# Substitutions in a minibinder against probable prefoldin subunit 6 from Spirurina

Target sequence: MIMNNFVDRERNMVNRQQLEGQLTENNLVKTELDLLDDDATVYKLIGPVLVKQDLTEARQNVDKRIDYINTEIKRLEETMADAVKKQEEQKELLIKMQNSMKEMMSSTHK

Starting binder sequence: MTVRIADSEEEARAAAKDDTLPSPETLRAMAEELLRSLADDDYDPYPLGFPGDDDAEVFVLRKKKR

In silico complex, binder last:
């Protein structure tokens, strides 16, 4: 219970922080692309090749990327919330088991 | 070997599979030099990071203010 849940929660927190960093980066890029005049030229560096990229397409790609990242953050937040609920349920069960053992020990005289 | 401009992403991705390419940092510096050599005195190359797919770095030629 505790070890597996702890590892999963740490992994989810790291993943969320990475996604939030990516979101911040892409929002900055979007702001820069939105400030460009329509006559600005955008290039995409792929290996040793610069490929001219349509400004409208570049803006659309950043928007899609931002939407994807936001969706993934929401999914991760829901997963983390479900994990917290399950952890609380396991704690309540453990308390009930401890109380049952306490009663059993009280009724045993040795 | 120098950075070049092409019209096709397919050509670029095929060229990117070459395992003898310089480091990404070196390629970035070569790309900036090429864009600066193509730009008139009125334009500056400007890196924007990675807004596209698969870590592709994006550069902008911005018109200088006057």
């Amino acid at each position: 219970m505790i070890m597996n849940n702890f590892v999963d929660r740490e992994r989810n927190m790291v993943n969320r922080q990475q996604l939030e960093g990516q979101l911040t980066e892409n929002n900055l890029v979007k702001t820069e692309l939105d400030l460009l005049d329509d006559d600005a030229t955008v290039y995409k560096l792929i290996g040793p090749v610069l490929v001219k990229q349509d400004l409208t397409e570049a803006r659309q790609n950043v928007d899609k990327r931002i939407d994807y990242i936001n969706t993934e953050i929401k999914r991760l937040e829901e997963t983390m919330a479900d994990a917290v609920k399950k952890q609380e349920e396991q704690k309540e069960l453990l308390i009930k088991m401890q109380n049952s053992m306490k009663e059993m020990m009280s009724s045993t005289h040795k | 070997m120098t950075v070049r401009i092409a019209d096709s992403e397919e050509e670029a991705r095929a060229a990117a599979k070459d395992d003898t390419l310089p480091s990404p940092e070196t390629l970035r510096a070569m790309a900036e030099e090429l864009l600066r050599s193509l730009a008139d005195d009125d334009y500056d190359p400007y890196p924007l990071g990675f807004p596209g797919d698969d870590d592709a770095e994006v550069f902008v030629l911005r018109k200088k203010k006057r």

Nothing here was measured in a laboratory: the structures were computed, and each outcome is a prediction drawn from them.

## The target's hairpin and neighboring helices

Variant 1, A12P/F59Y/L61A, was predicted to be neutral, and the starting design remained the reference. Pro12, in the binder's first helix, kept alanine's contacts with target Ile46 and Val49. The binder's second strand slipped by one residue, so that Val58 and Val60 took over the backbone hydrogen bonds from Glu57 and Phe59 to target Leu45 and Tyr43. Tyr59 now lay against target Val42, Lys44 and Ala58, while Ala61 met target Leu36 and lacked the old bond to Thr41. The new pairing may have compensated for the old.

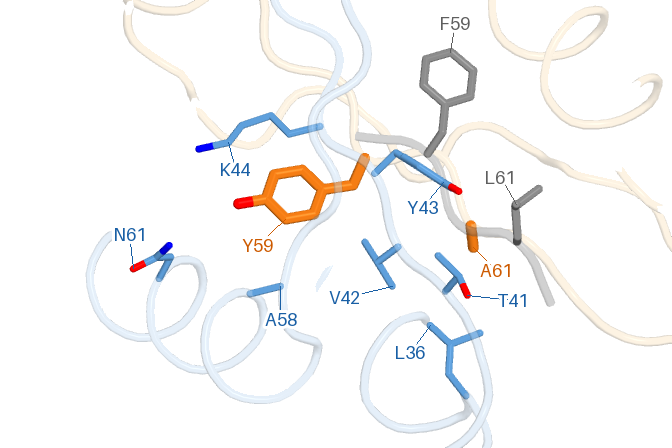
F59Y/L61A near target Leu36 and Thr41 to Lys44, with the old binder laid onto the new pose, old side chains gray, new ones orange and target residues blue. In every panel, a dashed line is a polar contact in that particular model; the description keeps to bonds found in a majority of the models.

Variant 2, Y46R/P51A/A56G, underperformed in silico and could not be placed reliably on the target. In the reference, binder Tyr46 had grazed target Glu32, Pro51 had rested on Val29 and Val62, and Ala56 on Lys44. Glycine may have loosened the second strand, but the three effects could not be separated.

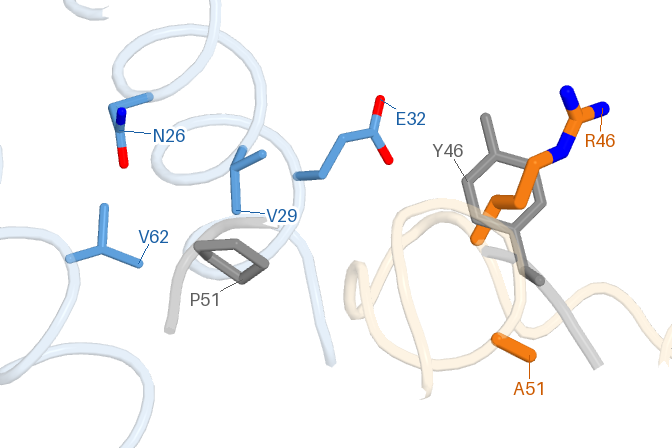
P51A/Y46R laid onto the earlier pose, near target Asn26, Val29, Glu32 and Val62.

Variant 3, L21R/L48K/P51E, was predicted to be severely damaging, and its binding mode was uncertain. Binder Leu21 had covered target Pro48, Leu48 had contacted Glu32 and Leu33, and Pro51 had met two valines. Placing three charges on these largely nonpolar patches probably carried a heavy cost in desolvation.

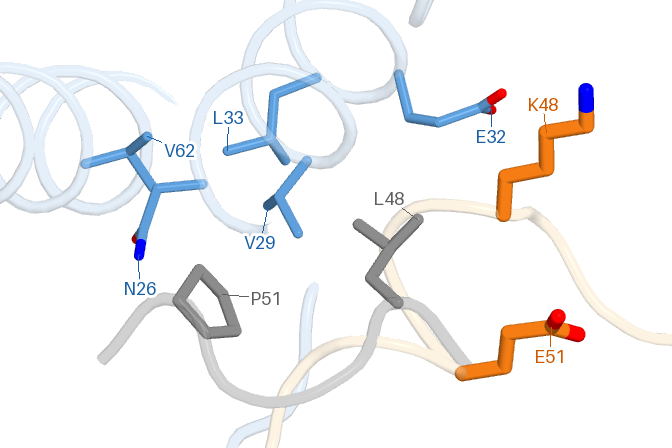
L48K/P51E laid onto the earlier pose, near target Val29, Glu32, Leu33 and Val62.

Predicted affinity was lower for variant 4, E9P/A31E, which gave no dependable complex. Binder Glu9 had formed a salt bridge with target Lys44 and touched Ile46 and Val51, none of which guaranteed a fit for proline, a helix breaker with no charge. Ala31, in the binder's second helix, had faced target Leu45 and Leu50, an unlikely home for a carboxylate.

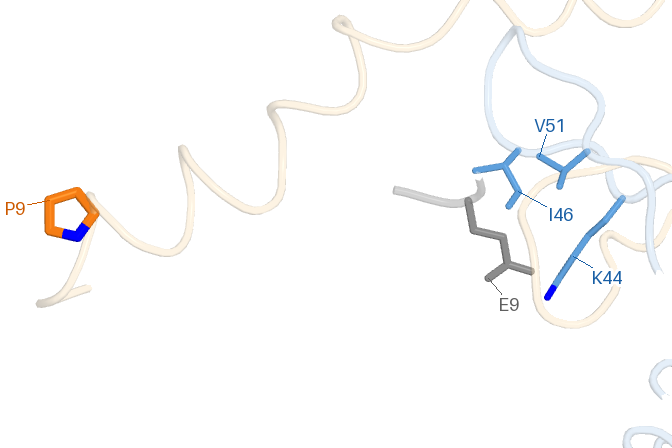
E9P laid onto the earlier pose, near target Lys44, Ile46 and Val51.

Variant 5, L35F/V58P, was predicted to be strongly deleterious, with no well-defined pose. Binder Leu35 had fitted against target Tyr43 and Leu50, where a rigid ring might have been crowded. Val58 had only brushed target Val42 and Tyr43, but it lay in the pairing strand, which proline could have distorted.

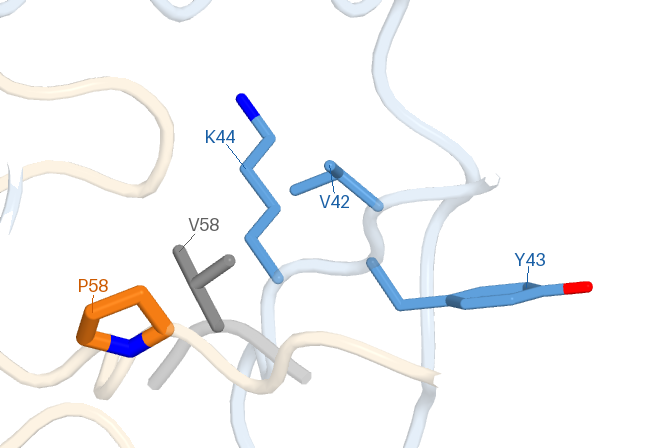
V58P beside target Val42, Tyr43 and Lys44.

Variant 6, I5F/P51A/V58L, outperformed the reference by a wide margin in silico and replaced it. Phe5, in the binder's N-terminal loop, kept isoleucine's partners, target Tyr43 and Leu50, with a broader surface. The longer Leu58 made firm contact with target Val42 and Lys44, and Ala51 lay against Asn26 and Val29 instead of Val29 and Val62. Binder Phe50 gained a backbone hydrogen bond to target Glu25, and Glu9 added packing on Lys44 and a hydrogen bond to Gln53, although the salt bridge from Arg62 to target Glu32 disappeared. A closer overall fit was a plausible explanation. No single substitution could be credited, and P51A had also been part of the unfavorable variant 2.

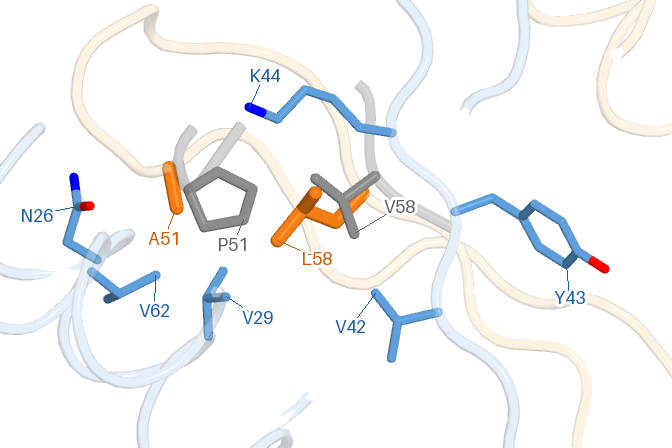
P51A/V58L among target Asn26, Val29, Val42, Lys44 and Val62.

## The hairpin faces and the loop between the binder's strands

With variant 6 as the reference, variant 7, F5Y/L27M/F59Y, was predicted to be deleterious. Binder Tyr5 kept target Tyr43 but exchanged Leu50 for Lys52, perhaps because its hydroxyl suited a more polar setting. Met27 retained target Gly47 and Pro48, and Tyr59 retained the contacts with Tyr43 and Leu45. Elsewhere, binder Leu61 lost its backbone bond to target Thr41, and Glu9 and Asp54 no longer packed against Lys44. A few new nonpolar contacts apparently did not offset these losses.

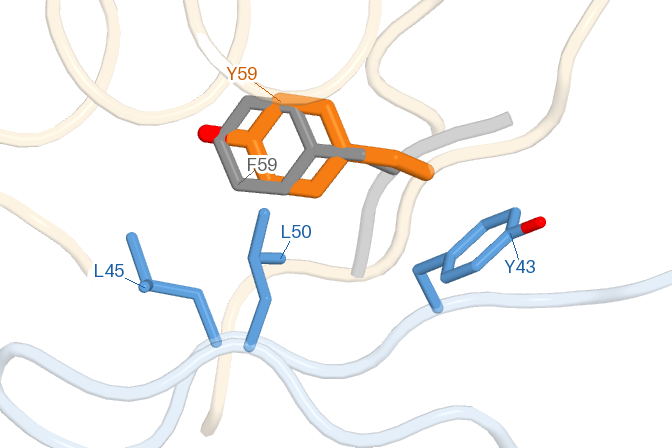
F59Y beside target Tyr43, Leu45 and Leu50.

Predicted affinity was much lower for variant 8, D19A/D53S. Binder position 19 had no consistent target contact before or after. Asp53, in the loop between the binder's strands, had bonded to target Asn61 through both backbone and side chain, whereas Ser53 merely grazed Arg65. The neighboring Asp54 also lost its packing against target Lys44. This suggested that Asp53 anchored the loop, although an indirect effect of D19A was not excluded.

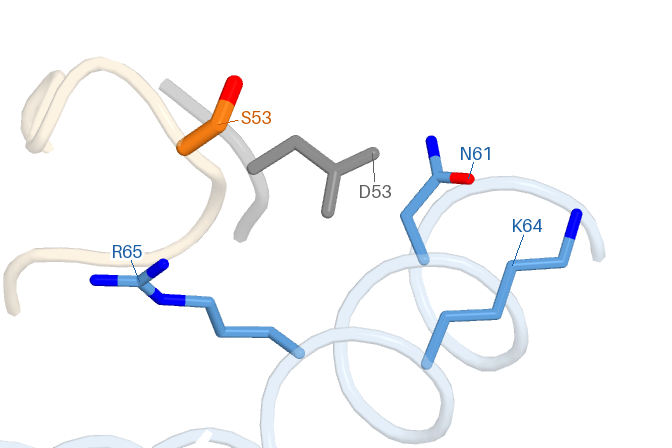
D53S near target Asn61, Lys64 and Arg65.

Variant 9, A16H/L27K/L61T, was predicted to be highly damaging and yielded no trustworthy pose. Binder Ala16 had sat against target Ile46, and Leu27 against the Gly47–Pro48 turn, so larger or charged polar groups may have disrupted the nonpolar cover over the hairpin tip. Leu61 had bonded to target Thr41 through its backbone, which threonine could in principle also have done.

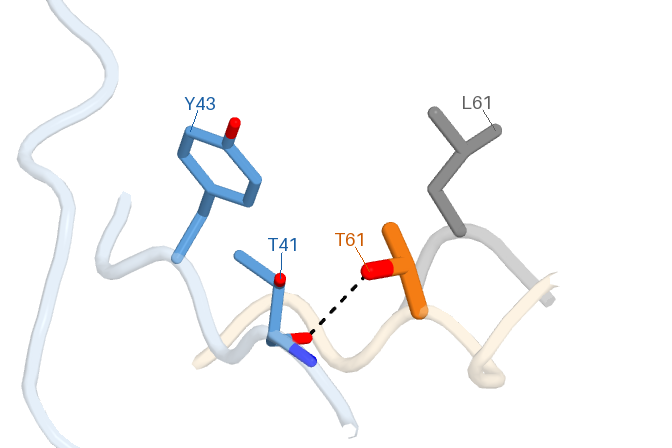
L61T beside target Thr41 and Tyr43.

Variant 10, R4F/Y43H, was predicted to be tolerated, leaving the reference unchanged. Binder Phe4 preserved the backbone hydrogen bonds to target Pro48 and Leu50 and the contact with Val49, and added packing on Pro48. Binder position 43 gave up only a glancing contact with target Asp39. Position 4 thus seemed to contribute mainly through its backbone.

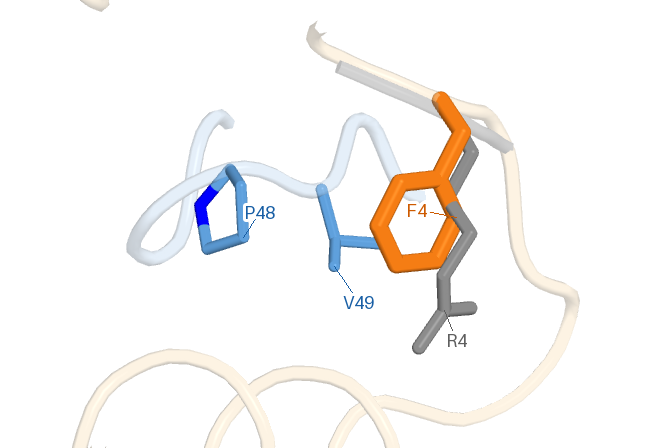
R4F beside target Pro48 and Val49.

Variant 11, R13Y/F50L/F59K, fell far below the reference in silico, and its placement was unresolved. Removing binder Arg13 eliminated a positive charge near target Lys44, but F59K introduced another where the ring had covered Leu45. F50L also removed the ring that had lain against target Glu25. Either aromatic loss could have outweighed any relief of repulsion.

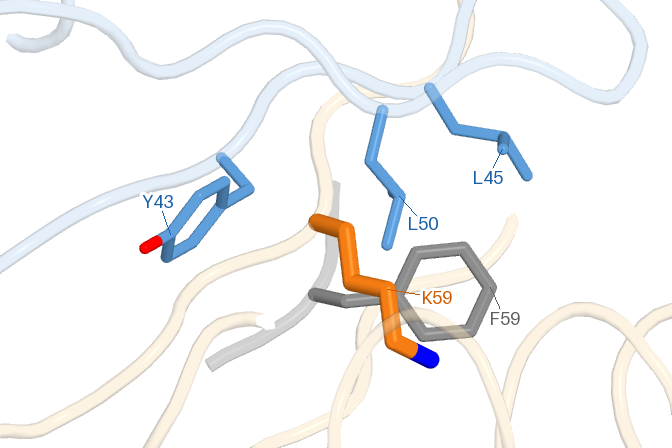
F59K beside target Tyr43, Leu45 and Leu50.

Variant 12, F50T/A51Q, was predicted to be strongly deleterious. Binder Thr50 lost the backbone bond and packing with target Glu25. Gln51 left Asn26 and Val29 and only skimmed target Ala58, Asn61 and Val62. The backbone bonds from binder Gly52 to target Asn26 and from Asp53 to Asn61 vanished as well. Despite a new hydrogen bond from binder Tyr46 to target Glu32, the segment appeared to have been unseated from the helices, possibly because glutamine was too long.

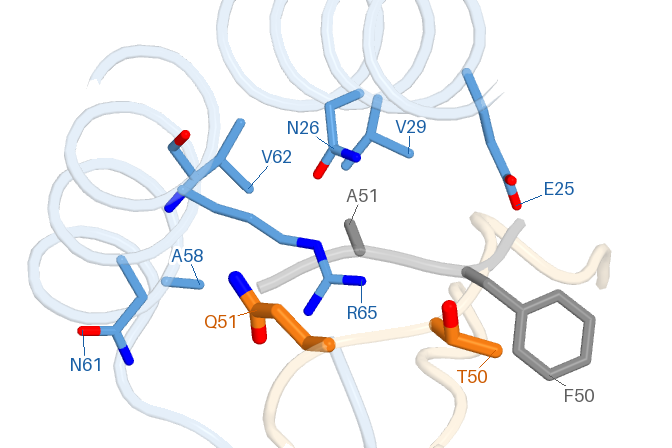
F50T/A51Q near target Glu25, Asn26, Val29, Asn61 and Val62.

For variant 13, D53S/F59H, predicted affinity was far lower and no reliable complex emerged. Serine again replaced the binder aspartate that had bonded to target Asn61, while histidine offered a smaller, more polar ring to Leu45. Because D53S had accompanied a large decline in variant 8, the share due to F59H was unclear.

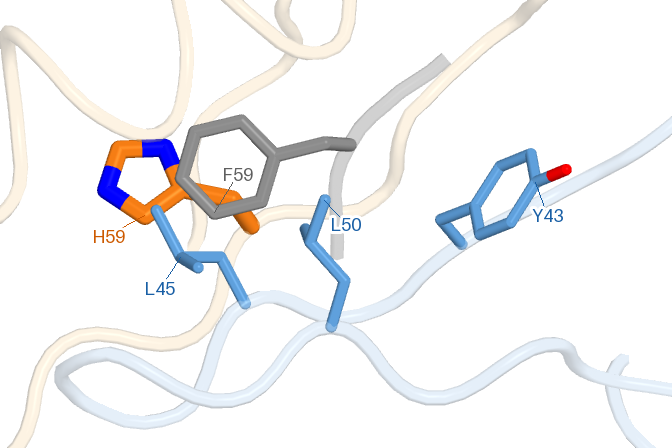
F59H beside target Tyr43, Leu45 and Leu50.

## The hairpin tip and the surface around target Lys44

Variant 14, V3W/E9M/F50N, underperformed badly in silico. Binder Trp3 touched target Val49 in place of Pro48 and Leu50, and the adjacent Arg4 lost its backbone bond to Pro48, suggesting that the bulky ring displaced the N-terminal segment. Met9 still contacted target Lys44, Ile46 and Val51 but could not reproduce the salt bridge or the hydrogen bond to Gln53. Asn50 kept the backbone bond to target Glu25 without the accompanying packing.

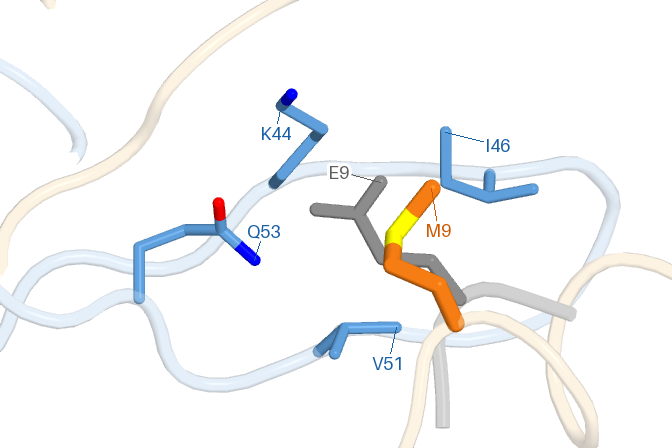
E9M among target Lys44, Ile46, Val51 and Gln53.

Variant 15, T2V/A31M/G52Y, was predicted to be very damaging, with an uncertain binding mode. Binder Thr2 had made only marginal contact with target Pro48. The other substitutions added bulk at close contacts: Ala31 against target Leu45 and Leu50, and Gly52 where its backbone bonded to Asn26. Tyrosine may also have disfavored a loop conformation open to glycine.

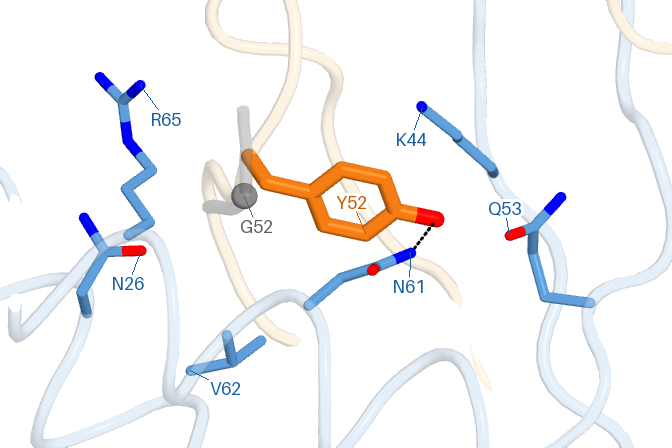
G52Y near target Asn26, Asn61, Val62 and Arg65.

Predicted affinity was lower for variant 16, A12M/L58W. Binder Met12 kept target Ile46 but moved from Val49 to Val51, while Trp58 left Val42 and spread across target Lys44, Gln53 and Ala58. Binder Glu9 lost its salt bridge with Lys44 and its packing on Lys44 and Ile46. Either enlarged side chain could have crowded it out, and several nonpolar contacts gained elsewhere did not compensate.

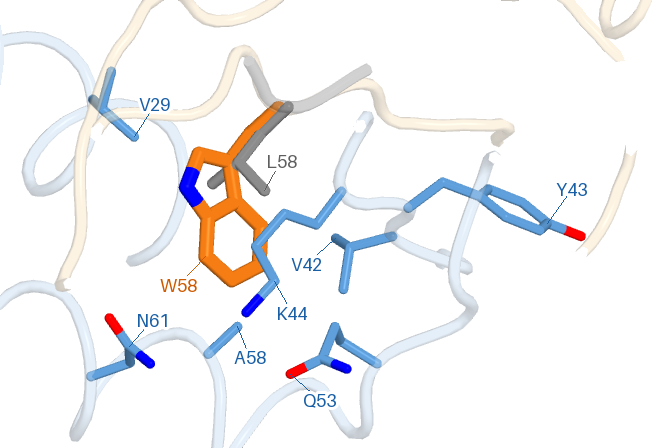
L58W near target Val42, Lys44, Gln53 and Ala58.

Variant 17, D7L/L48F/D53E, was predicted to be markedly deleterious. Binder position 7 remained at the fringe of target Val51, and Phe48 added Val29 to the existing contacts with Glu32 and Leu33. Glu53, although still acidic, made no lasting target contact. Binder Gly52 also lost its bond to target Asn26, and Glu9 and Asp54 their packing on Lys44. Together with the serine variants, this suggested that position 53 needed aspartate's geometry and not merely its charge.

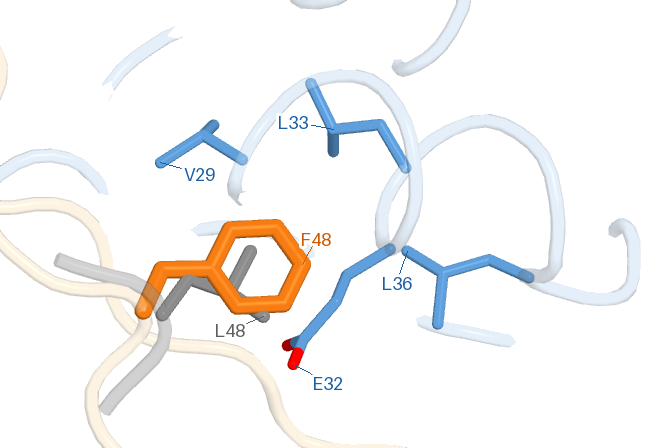
L48F against target Val29, Glu32, Leu33 and Leu36.

Variant 18, R4Y/A6L/D54Y, performed far worse than the reference in silico. Binder Tyr4 and Leu6 retained their backbone bonds and added packing on target Pro48 and Val49, respectively. Tyr54, however, lost the salt bridge to target Lys44 and found no replacement. Binder Ala51 separated from target Val29, and Gly52 and Asp53 lost their backbone bonds to Asn26 and Asn61. Release of this loop was the likeliest cause, though D54Y was not tested alone.

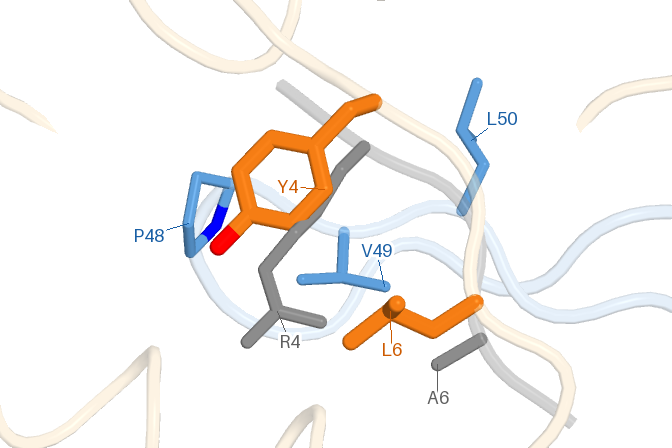
R4Y/A6L beside target Pro48, Val49 and Leu50.

Variant 19, A15L/P45A, was predicted to be beneficial and became the reference. In the binder's first helix, Leu15 reached both target Pro48 and Val49, where alanine had touched only Pro48, although binder Arg4 gave up its contact with Val49. Position 45, in the binder's first strand, had no persistent target contact in either form, but removing proline may have relaxed the strand. Binder Ala51 gained contact with target Val62, and Arg62 with Leu36. Either substitution, or both, could have produced the improvement.

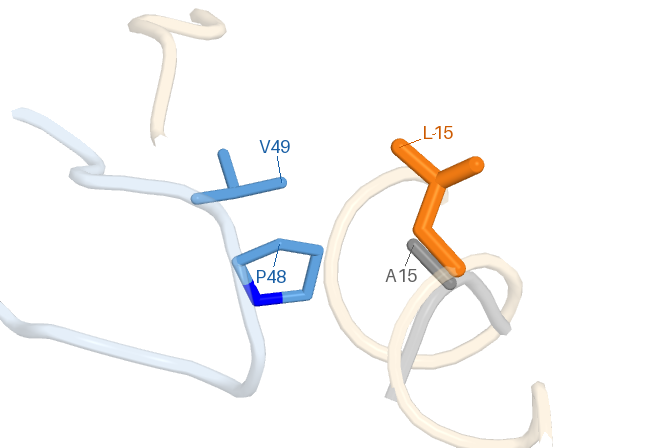
A15L beside target Pro48 and Val49.

## What the target wants from a binder

The best design was variant 19, which carried I5F/A15L/P45A/P51A/V58L. It far outperformed the starting design in silico, and its interface was predicted with confidence.

Final binder sequence: MTVRFADSEEEARALAKDDTLPSPETLRAMAEELLRSLADDDYDAYPLGFAGDDDAELFVLRKKKR

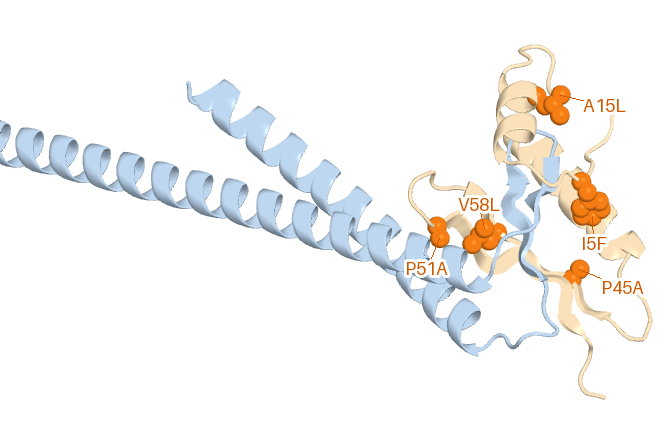
The final complex, with the target pale blue, the binder pale orange and side chains that differ from the start shown as orange spheres.

The predictions favored backbone pairing along both edges of the target's hairpin: binder Arg4 and Ala6 with target Pro48 and Leu50, and binder Glu57, Phe59 and Leu61 with target Leu45, Tyr43 and Thr41. Nonpolar side chains covered the hairpin, with binder Phe5 and Leu35 on Tyr43 and Leu50, Phe59 on Leu45, Leu58 on Val42 and Lys44, and Leu15, Leu21 and Leu27 around Pro48. Small residues were retained at binder positions 12, 16 and 31.

Against the target's helices, the favored binder arrangement was Leu48, an aromatic Phe50, a compact Ala51 and Gly52, and Asp53 beside target Asn61. Target Lys44 was best served by two binder carboxylates, Glu9 and Asp54.

Although substitutions were only tested in groups, the predictions argued against putting charges on the nonpolar patches, proline in the pairing strand, or bulk at the close contacts. They also disfavored replacing the binder's acidic residues at positions 9, 53 and 54, even when other substitutions added packing.